The binder covers a surface formed by a helix, a neighbouring strand and several loops of its target, an ATPase from the Cyanobacteriota/Melainabacteria group, represented here by what may be a single domain. All structures and binding effects are computed estimates that only experiment could confirm.

Target: MKIVIPSAEGKLCGHFGHCEYFTFVDANPETKEILNIEKRIPEEGISCQSANWIASQGANVVLAGGMGGRPMAIFAQNGVKIVAGCPELEIEDVVSQFLNSTLETGENACGGEHHHCHGHHHGEHHCHG

Starting binder, 89 residues: GPAYSEGEIAEIVAESLREAEKLVREHASEPAELIRPPDVYPVEQGGREKLLVFFYFENKREKITVYVLALVNKGRVVFAQKEIDIYPQ

Structure prediction before any mutation:
Amino acid sequence: MKIVIPSAEGKLCGHFGHCEYFTFVDANPETKEILNIEKRIPEEGISCQSANWIASQGANVVLAGGMGGRPMAIFAQNGVKIVAGCPELEIEDVVSQFLNSTLETGENACGGEHHHCHGHHHGEHHCHG
Amino acid sequence: GPAYSEGEIAEIVAESLREAEKLVREHASEPAELIRPPDVYPVEQGGREKLLVFFYFENKREKITVYVLALVNKGRVVFAQKEIDIYPQ
Repeated sequence: MKIVIPSAEGKLCGHFGHCEYFTFVDANPETKEILNIEKRIPEEGISCQSANWIASQGANVVLAGGMGGRPMAIFAQNGVKIVAGCPELEIEDVVSQFLNSTLETGENACGGEHHHCHGHHHGEHHCHG
Repeated sequence: GPAYSEGEIAEIVAESLREAEKLVREHASEPAELIRPPDVYPVEQGGREKLLVFFYFENKREKITVYVLALVNKGRVVFAQKEIDIYPQ
């Protein structure tokens, strides 16, 4: 299982398109063991478009805080599971809690109910989250 | 088992479409039409499975995408997230 976490300073970063790097974790979901941890940055830089690159890297699940609709759509269309509202824990802690089914996700960690109508009436593609 | 029945999914999609049409009326420069059936995907958030619903609208001047993250809470459809992207064409 390949788990991907938007990251900053060794922790889950609550802003998908504004993180410092992505952490890629290889894990065995049956034994709950972390087999490998590495940091990766796409060559084109980090943005909401990074979701296509993450999917191309063979990600099975993304653990994220907040995420805009566009990266969610990309992950969903590529069969990548989305776990949103994750707390900004240390990477090994959030992954361990996910593997052990003890991870608590909140709507207040990066979002909760909200309206993302930001007056985007132009041809630019915006990431929010 | 699945988090939502077929009837609940249909209700979520119908209520999400109403929200999407409202956003389109508020932000598009002129009336726009839905150009294909919406896409629906599960997302786990807040210990709950939510449905991410994607709508594609167009008018002569604009391509419009609306993203709605919705769930059923206490028998009602509620919205966790709504976004609209508009580009000229």

The binder initially engages through four strands. On the first, Glu44 forms a salt bridge with target Lys81 and backbone hydrogen bonds with target Ile82 and Ala84. Binder Tyr41, Leu52, Phe54 and Tyr67 lie against the target helix. Each step is compared with the reference, the best design up to that point.

In step 1, A28V, Y67R, A80V and I86E together are predicted to yield a much looser binder. The variant has no reliable pose. Of the replaced residues, only Tyr67, on the third strand, has substantial contacts, resting on target Gly69, Arg70 and Ala73. An arginine there could repel target Arg70, but its effect is not isolated.

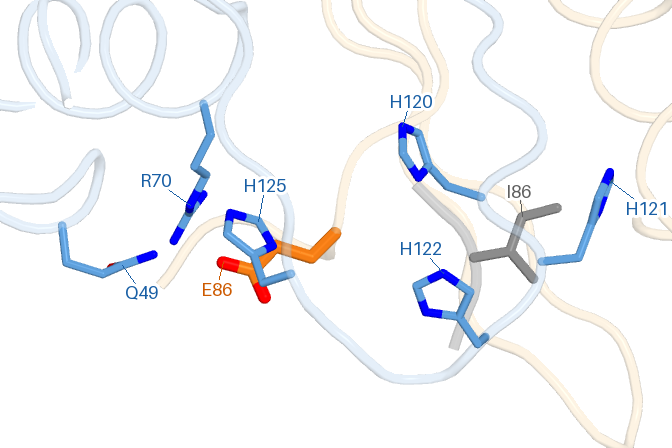
I86E overlaid on the reference pose near target Arg70 and His120, with the old side chain gray, the new one orange and target residues blue. Throughout, dashed lines are the polar contacts of just the one model drawn; the discussion ignores those that don't recur across predictions.

In step 2, the L52A variant performs worse than the reference in the prediction. Leu52, on the second strand, lies against target Met72. Alanine probably cannot fill that hydrophobic space, although the pose is too uncertain to confirm this.

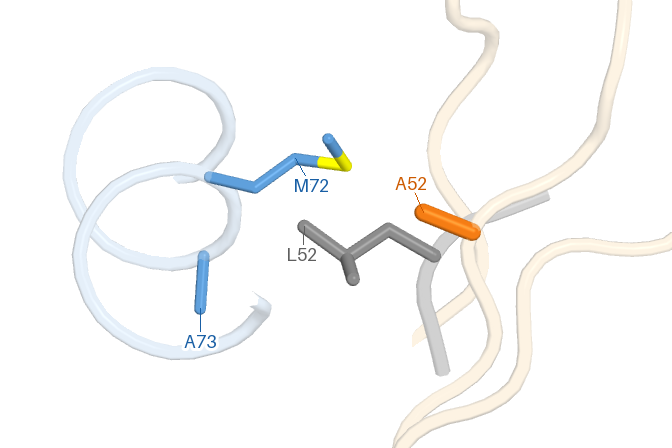
L52A with target Met72 and Ala73.

Once H27N, Y67E, A80R and E83P are introduced in step 3, predicted binding becomes much weaker. No dependable pose emerges. The set removes both the Tyr67 ring and fourth-strand Glu83, which contacts target Gly68 and hydrogen-bonds to the backbone of target Gly69. Proline also suits strands poorly, so several causes are plausible.

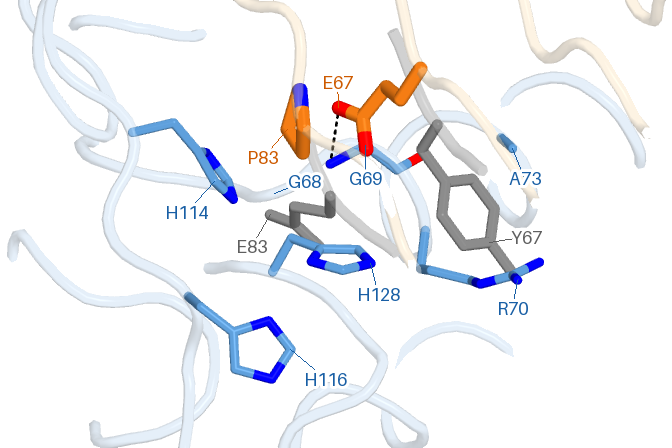
E83P and Y67E with target Gly68, Gly69, Arg70 and Ala73.

In step 4, E83Q is expected to weaken binding. Glutamine keeps the hydrogen bond to target Gly69 but loses the packing against target Gly68. These glycines lie where the helix begins, and the exposed backbone amides at such a site may favor a carboxylate over a neutral side chain.

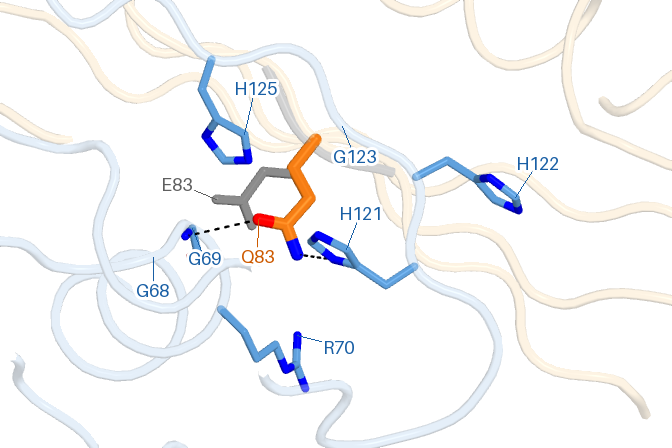
E83Q near target Gly68, Gly69 and Arg70, with the old binder overlaid on the new pose.

In step 5, K82M yields a binder computed to be about equivalent to the reference. Lys82, on the fourth strand, has no consistent target contact. In a shifted pose, methionine lies against target His128 and pairs with its backbone. These contacts bring no evident advantage, and lysine is retained.

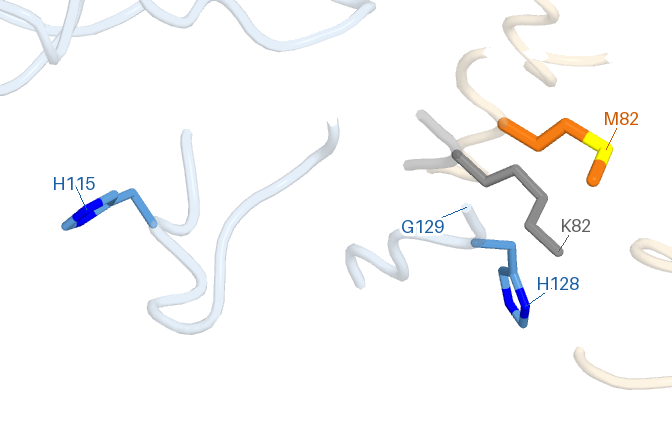
K82M with target His115, His128 and Gly129.

In step 6, the variant combining E26D, L52F, N73E and D85E is predicted to perform better and becomes the reference. Where Leu52 reaches only target Met72, phenylalanine covers Gly69, Met72 and Ala73. Binder Tyr87 also gains a hydrogen bond to target Arg70. Binder Asp26 stays off the interface, while Glu73 and Glu85 only graze the target. A broad ring on a flat stretch of helix is a plausible explanation, consistent with L52A, but no single substitution can be credited.

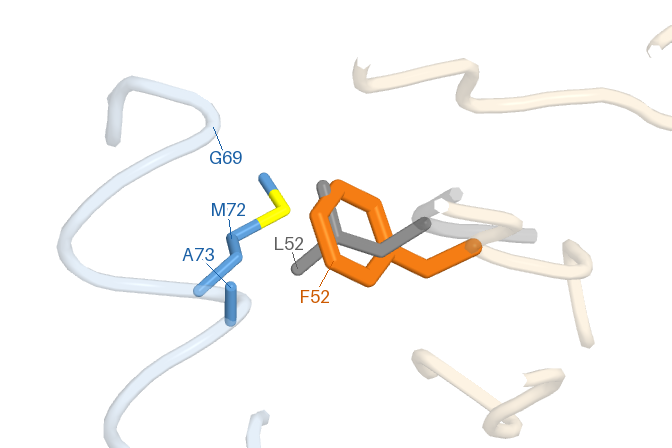
L52F with target Gly69, Met72 and Ala73.

With G7E, G46A, F54V and Q81E in step 7, the binder becomes much weaker in the model. Position 7 remains out of contact, and Ala46 preserves the backbone hydrogen bond to target Thr105. Valine loses the contacts of Phe54 with target Ala73 and Gln77, while the hydrogen bond from binder position 81 moves from the backbone of target Met67 to that of Gly69. The pose shifts and binder Tyr67 leaves the helix, a loss that a new salt bridge between binder Arg76 and target Glu107 apparently cannot offset.

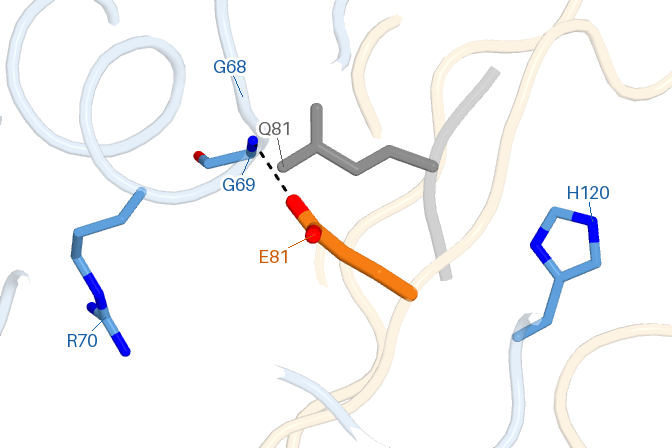
Q81E near target Gly68, Gly69 and Arg70, with the old binder overlaid on the new pose.

In step 8, E73D is expected to weaken binding greatly. Binder Glu73, on the third strand, only brushes target Gly129, yet shortening it leaves no reliable pose. The contacts do not explain so large an effect.

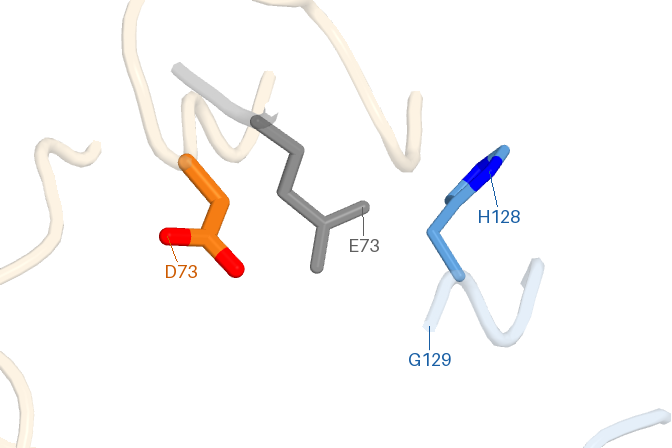
E73D overlaid on the reference pose beside target His128 and Gly129.

In step 9, F54I, Y56A, Y67W and E73A together yield a much looser predicted binder. Ile54 keeps contact with target Ala73 but not Gln77, and Ala56 loses the hydrogen bond from Tyr56 to that same glutamine. Binder Ala73 makes no lasting contact. In the shifted pose, Trp67 merely skims target Arg70, where tyrosine covered Gly69, Arg70 and Ala73. Reduced coverage of the helix may be responsible, but the substitutions cannot be separated here.

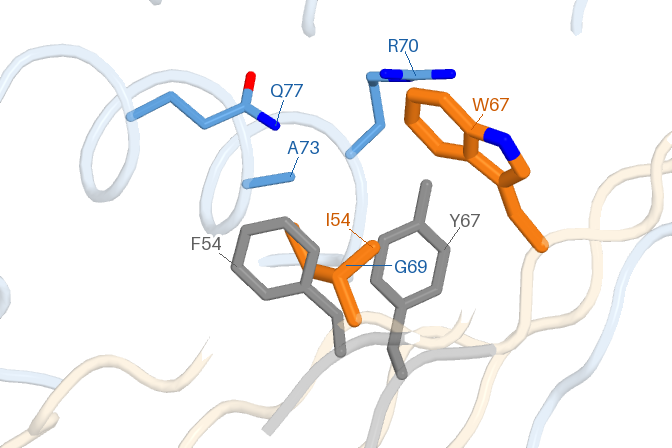
F54I and Y67W with target Gly69, Arg70, Ala73 and Gln77.

In step 10, the V43L variant is computed to perform worse than the reference. Both side chains contact target Ile82, but with leucine the adjacent binder Glu44 loses its backbone hydrogen bonds to target Ile82 and Ala84. A salt bridge appears between binder Arg48 and target Glu107. The smaller, β-branched valine probably lets the strands approach and pair, which seems to matter more than the added charge pair.

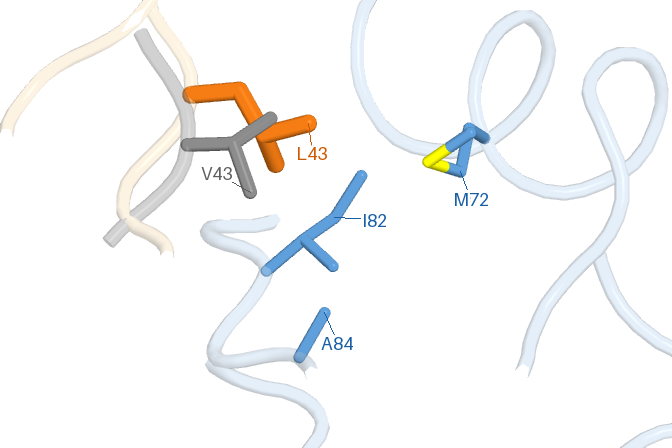
V43L with target Met72, Ile82 and Ala84.

Once L71S is introduced in step 11, the binder is predicted to become tighter, and this variant is the new reference. Neither leucine nor serine at this third-strand position contacts the target consistently. The pose shifts, so the effect may be indirect, but the contacts offer no explanation.

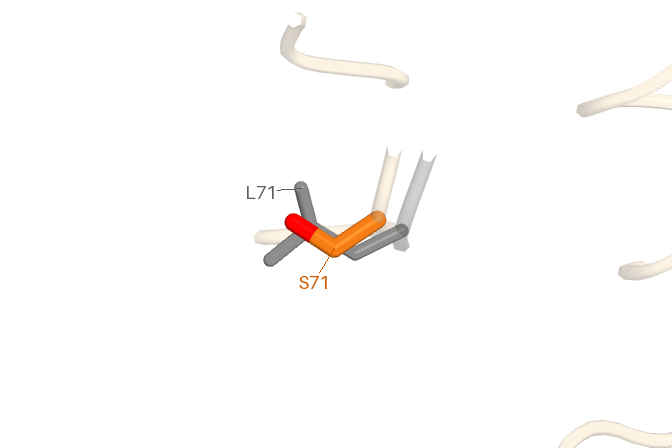
L71S, with no target residue close enough to be drawn.

In step 12, E44L, Q81P, E85A and Y87L are together expected to weaken binding sharply. The variant cannot be placed with confidence. It removes the side chains behind the Glu44 salt bridge to target Lys81, the Gln81 hydrogen bond to target Met67, and the contacts of Glu85 and Tyr87 with target Arg70. It also puts proline into the fourth strand. Any of these could contribute.

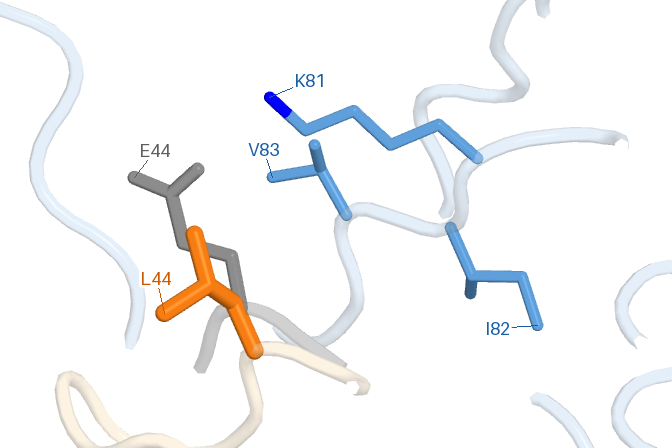
E44L with target Lys81, Ile82 and Val83.

In step 13, F54I alone yields a much tighter predicted binder and is carried forward. Phenylalanine on the second strand spans target Ala73, Ala76 and Gln77, whereas isoleucine contacts only Ala73. The pose shifts, bringing binder Tyr41 against target Gln77, Val43 against target Met72, and Ala80 into backbone pairing with target Gly112. Tyr41 gives up a hydrogen bond to the backbone of target Val80. The smaller side chain may let the sheet settle more favorably. Reduced size is not sufficient, however, since isoleucine in step 9 and valine in step 7 belong to much poorer variants, both with other substitutions and without Ser71.

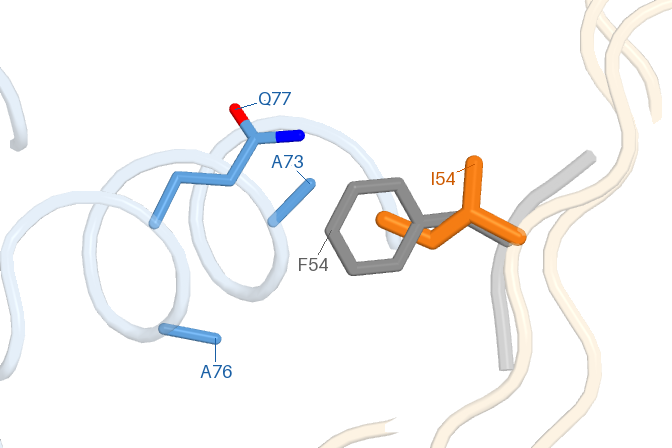
F54I with target Ala73, Ala76 and Gln77.

In step 14, the Q81S variant performs on par with the reference in the prediction and is not adopted. Binder Gln81 hydrogen-bonds to the backbone of target Met67 and to target Asn108, while the shorter serine holds no contact. Those bonds therefore appear to add little, perhaps because water satisfies the same groups about equally well.

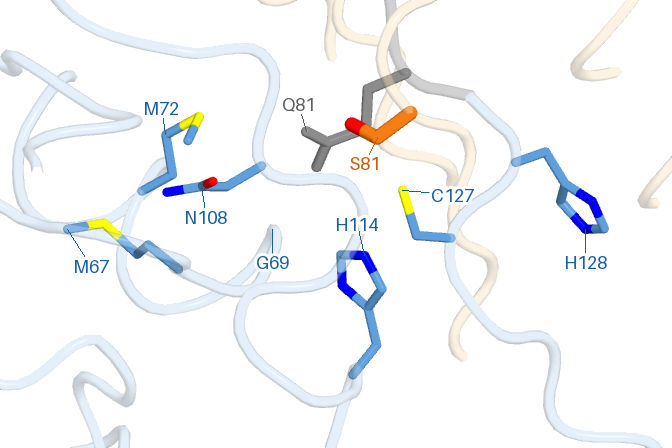
Q81S with target Met67, Gly69, Met72 and Asn108.

With Q81M in step 15, the modelled binder becomes neither tighter nor weaker, and glutamine stays. Methionine exchanges the hydrogen bonds for packing against target Gly68, Gly69 and Met72. Nearby, binder Ala80 and Lys82 lose contact with target Gly112 and Glu113, and Lys82 pairs with the backbone of target Glu124 instead. Together with Q81S, this suggests that the position tolerates varied side chains.

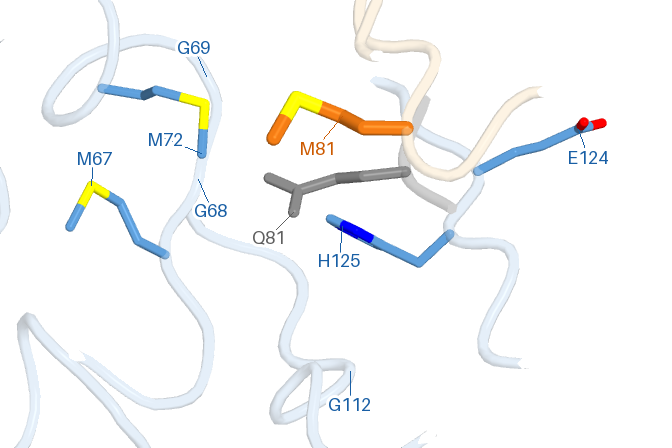
Q81M with target Met67, Gly68, Gly69 and Met72.

In step 16, Y41F is expected to leave binding about as it is, and the reference stands. Both rings, on the first strand, rest on target Ala76 and Gln77, so the hydroxyl appears dispensable. The backbone pairing of binder Ala80 with target Gly112 is lost again without evident cost.

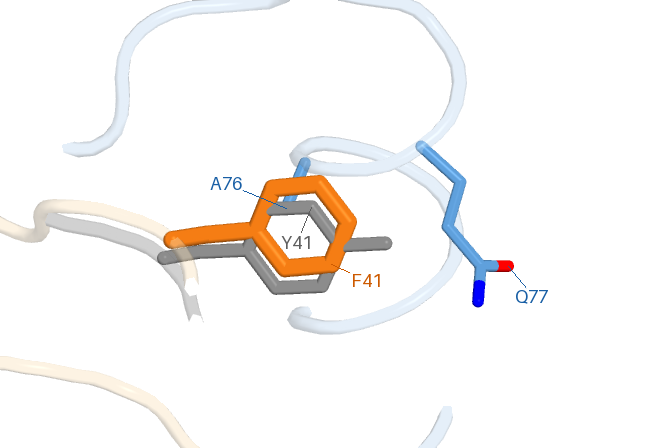
Y41F with target Ala76 and Gln77.

The best design overall is that of step 13, carrying E26D, L52F, F54I, L71S, N73E and D85E. It is predicted to bind far better than the starting binder, with a confidently modelled interface.

Final binder: GPAYSEGEIAEIVAESLREAEKLVRDHASEPAELIRPPDVYPVEQGGREKLFVIFYFENKREKITVYVLASVEKGRVVFAQKEIEIYPQ

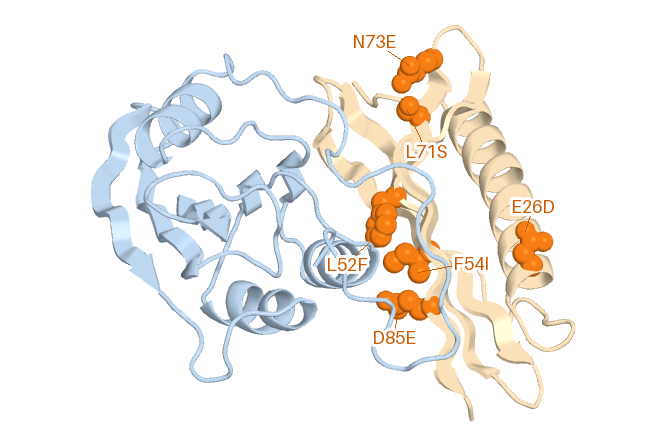
The final complex, with the target pale blue, the binder pale orange and the side chains that differ from the start as orange spheres.

For this target, the predictions favor a sheet that covers the helix and pairs with the neighbouring strand. Over the helix, they favor a large hydrophobic residue at binder position 52, isoleucine rather than phenylalanine at 54 in the final background, and Glu83 at the glycine end. Either tyrosine or phenylalanine serves at 41. Every variant lacking Tyr67 fares much worse, though none tests it alone. At the strand, Val43 is preferred, apparently because it preserves the backbone pairing of Glu44.

Polar contacts surround this core, linking binder Glu44 to target Lys81, Lys50 to target Glu107, Tyr56 to target Gln77, and Glu85 and Tyr87 to target Arg70, although their individual value is untested. Binder positions 81 and 82 appear tolerant, and contacts with the target's histidine-rich tail vary between models. Ser71 is favored for reasons the contacts do not reveal, as is glutamate over aspartate at binder position 73, despite its proximity to target Glu107. The predictions argue against alanine at 52, leucine at 43, glutamine at 83 and aspartate at 73, and more tentatively against proline in the fourth strand.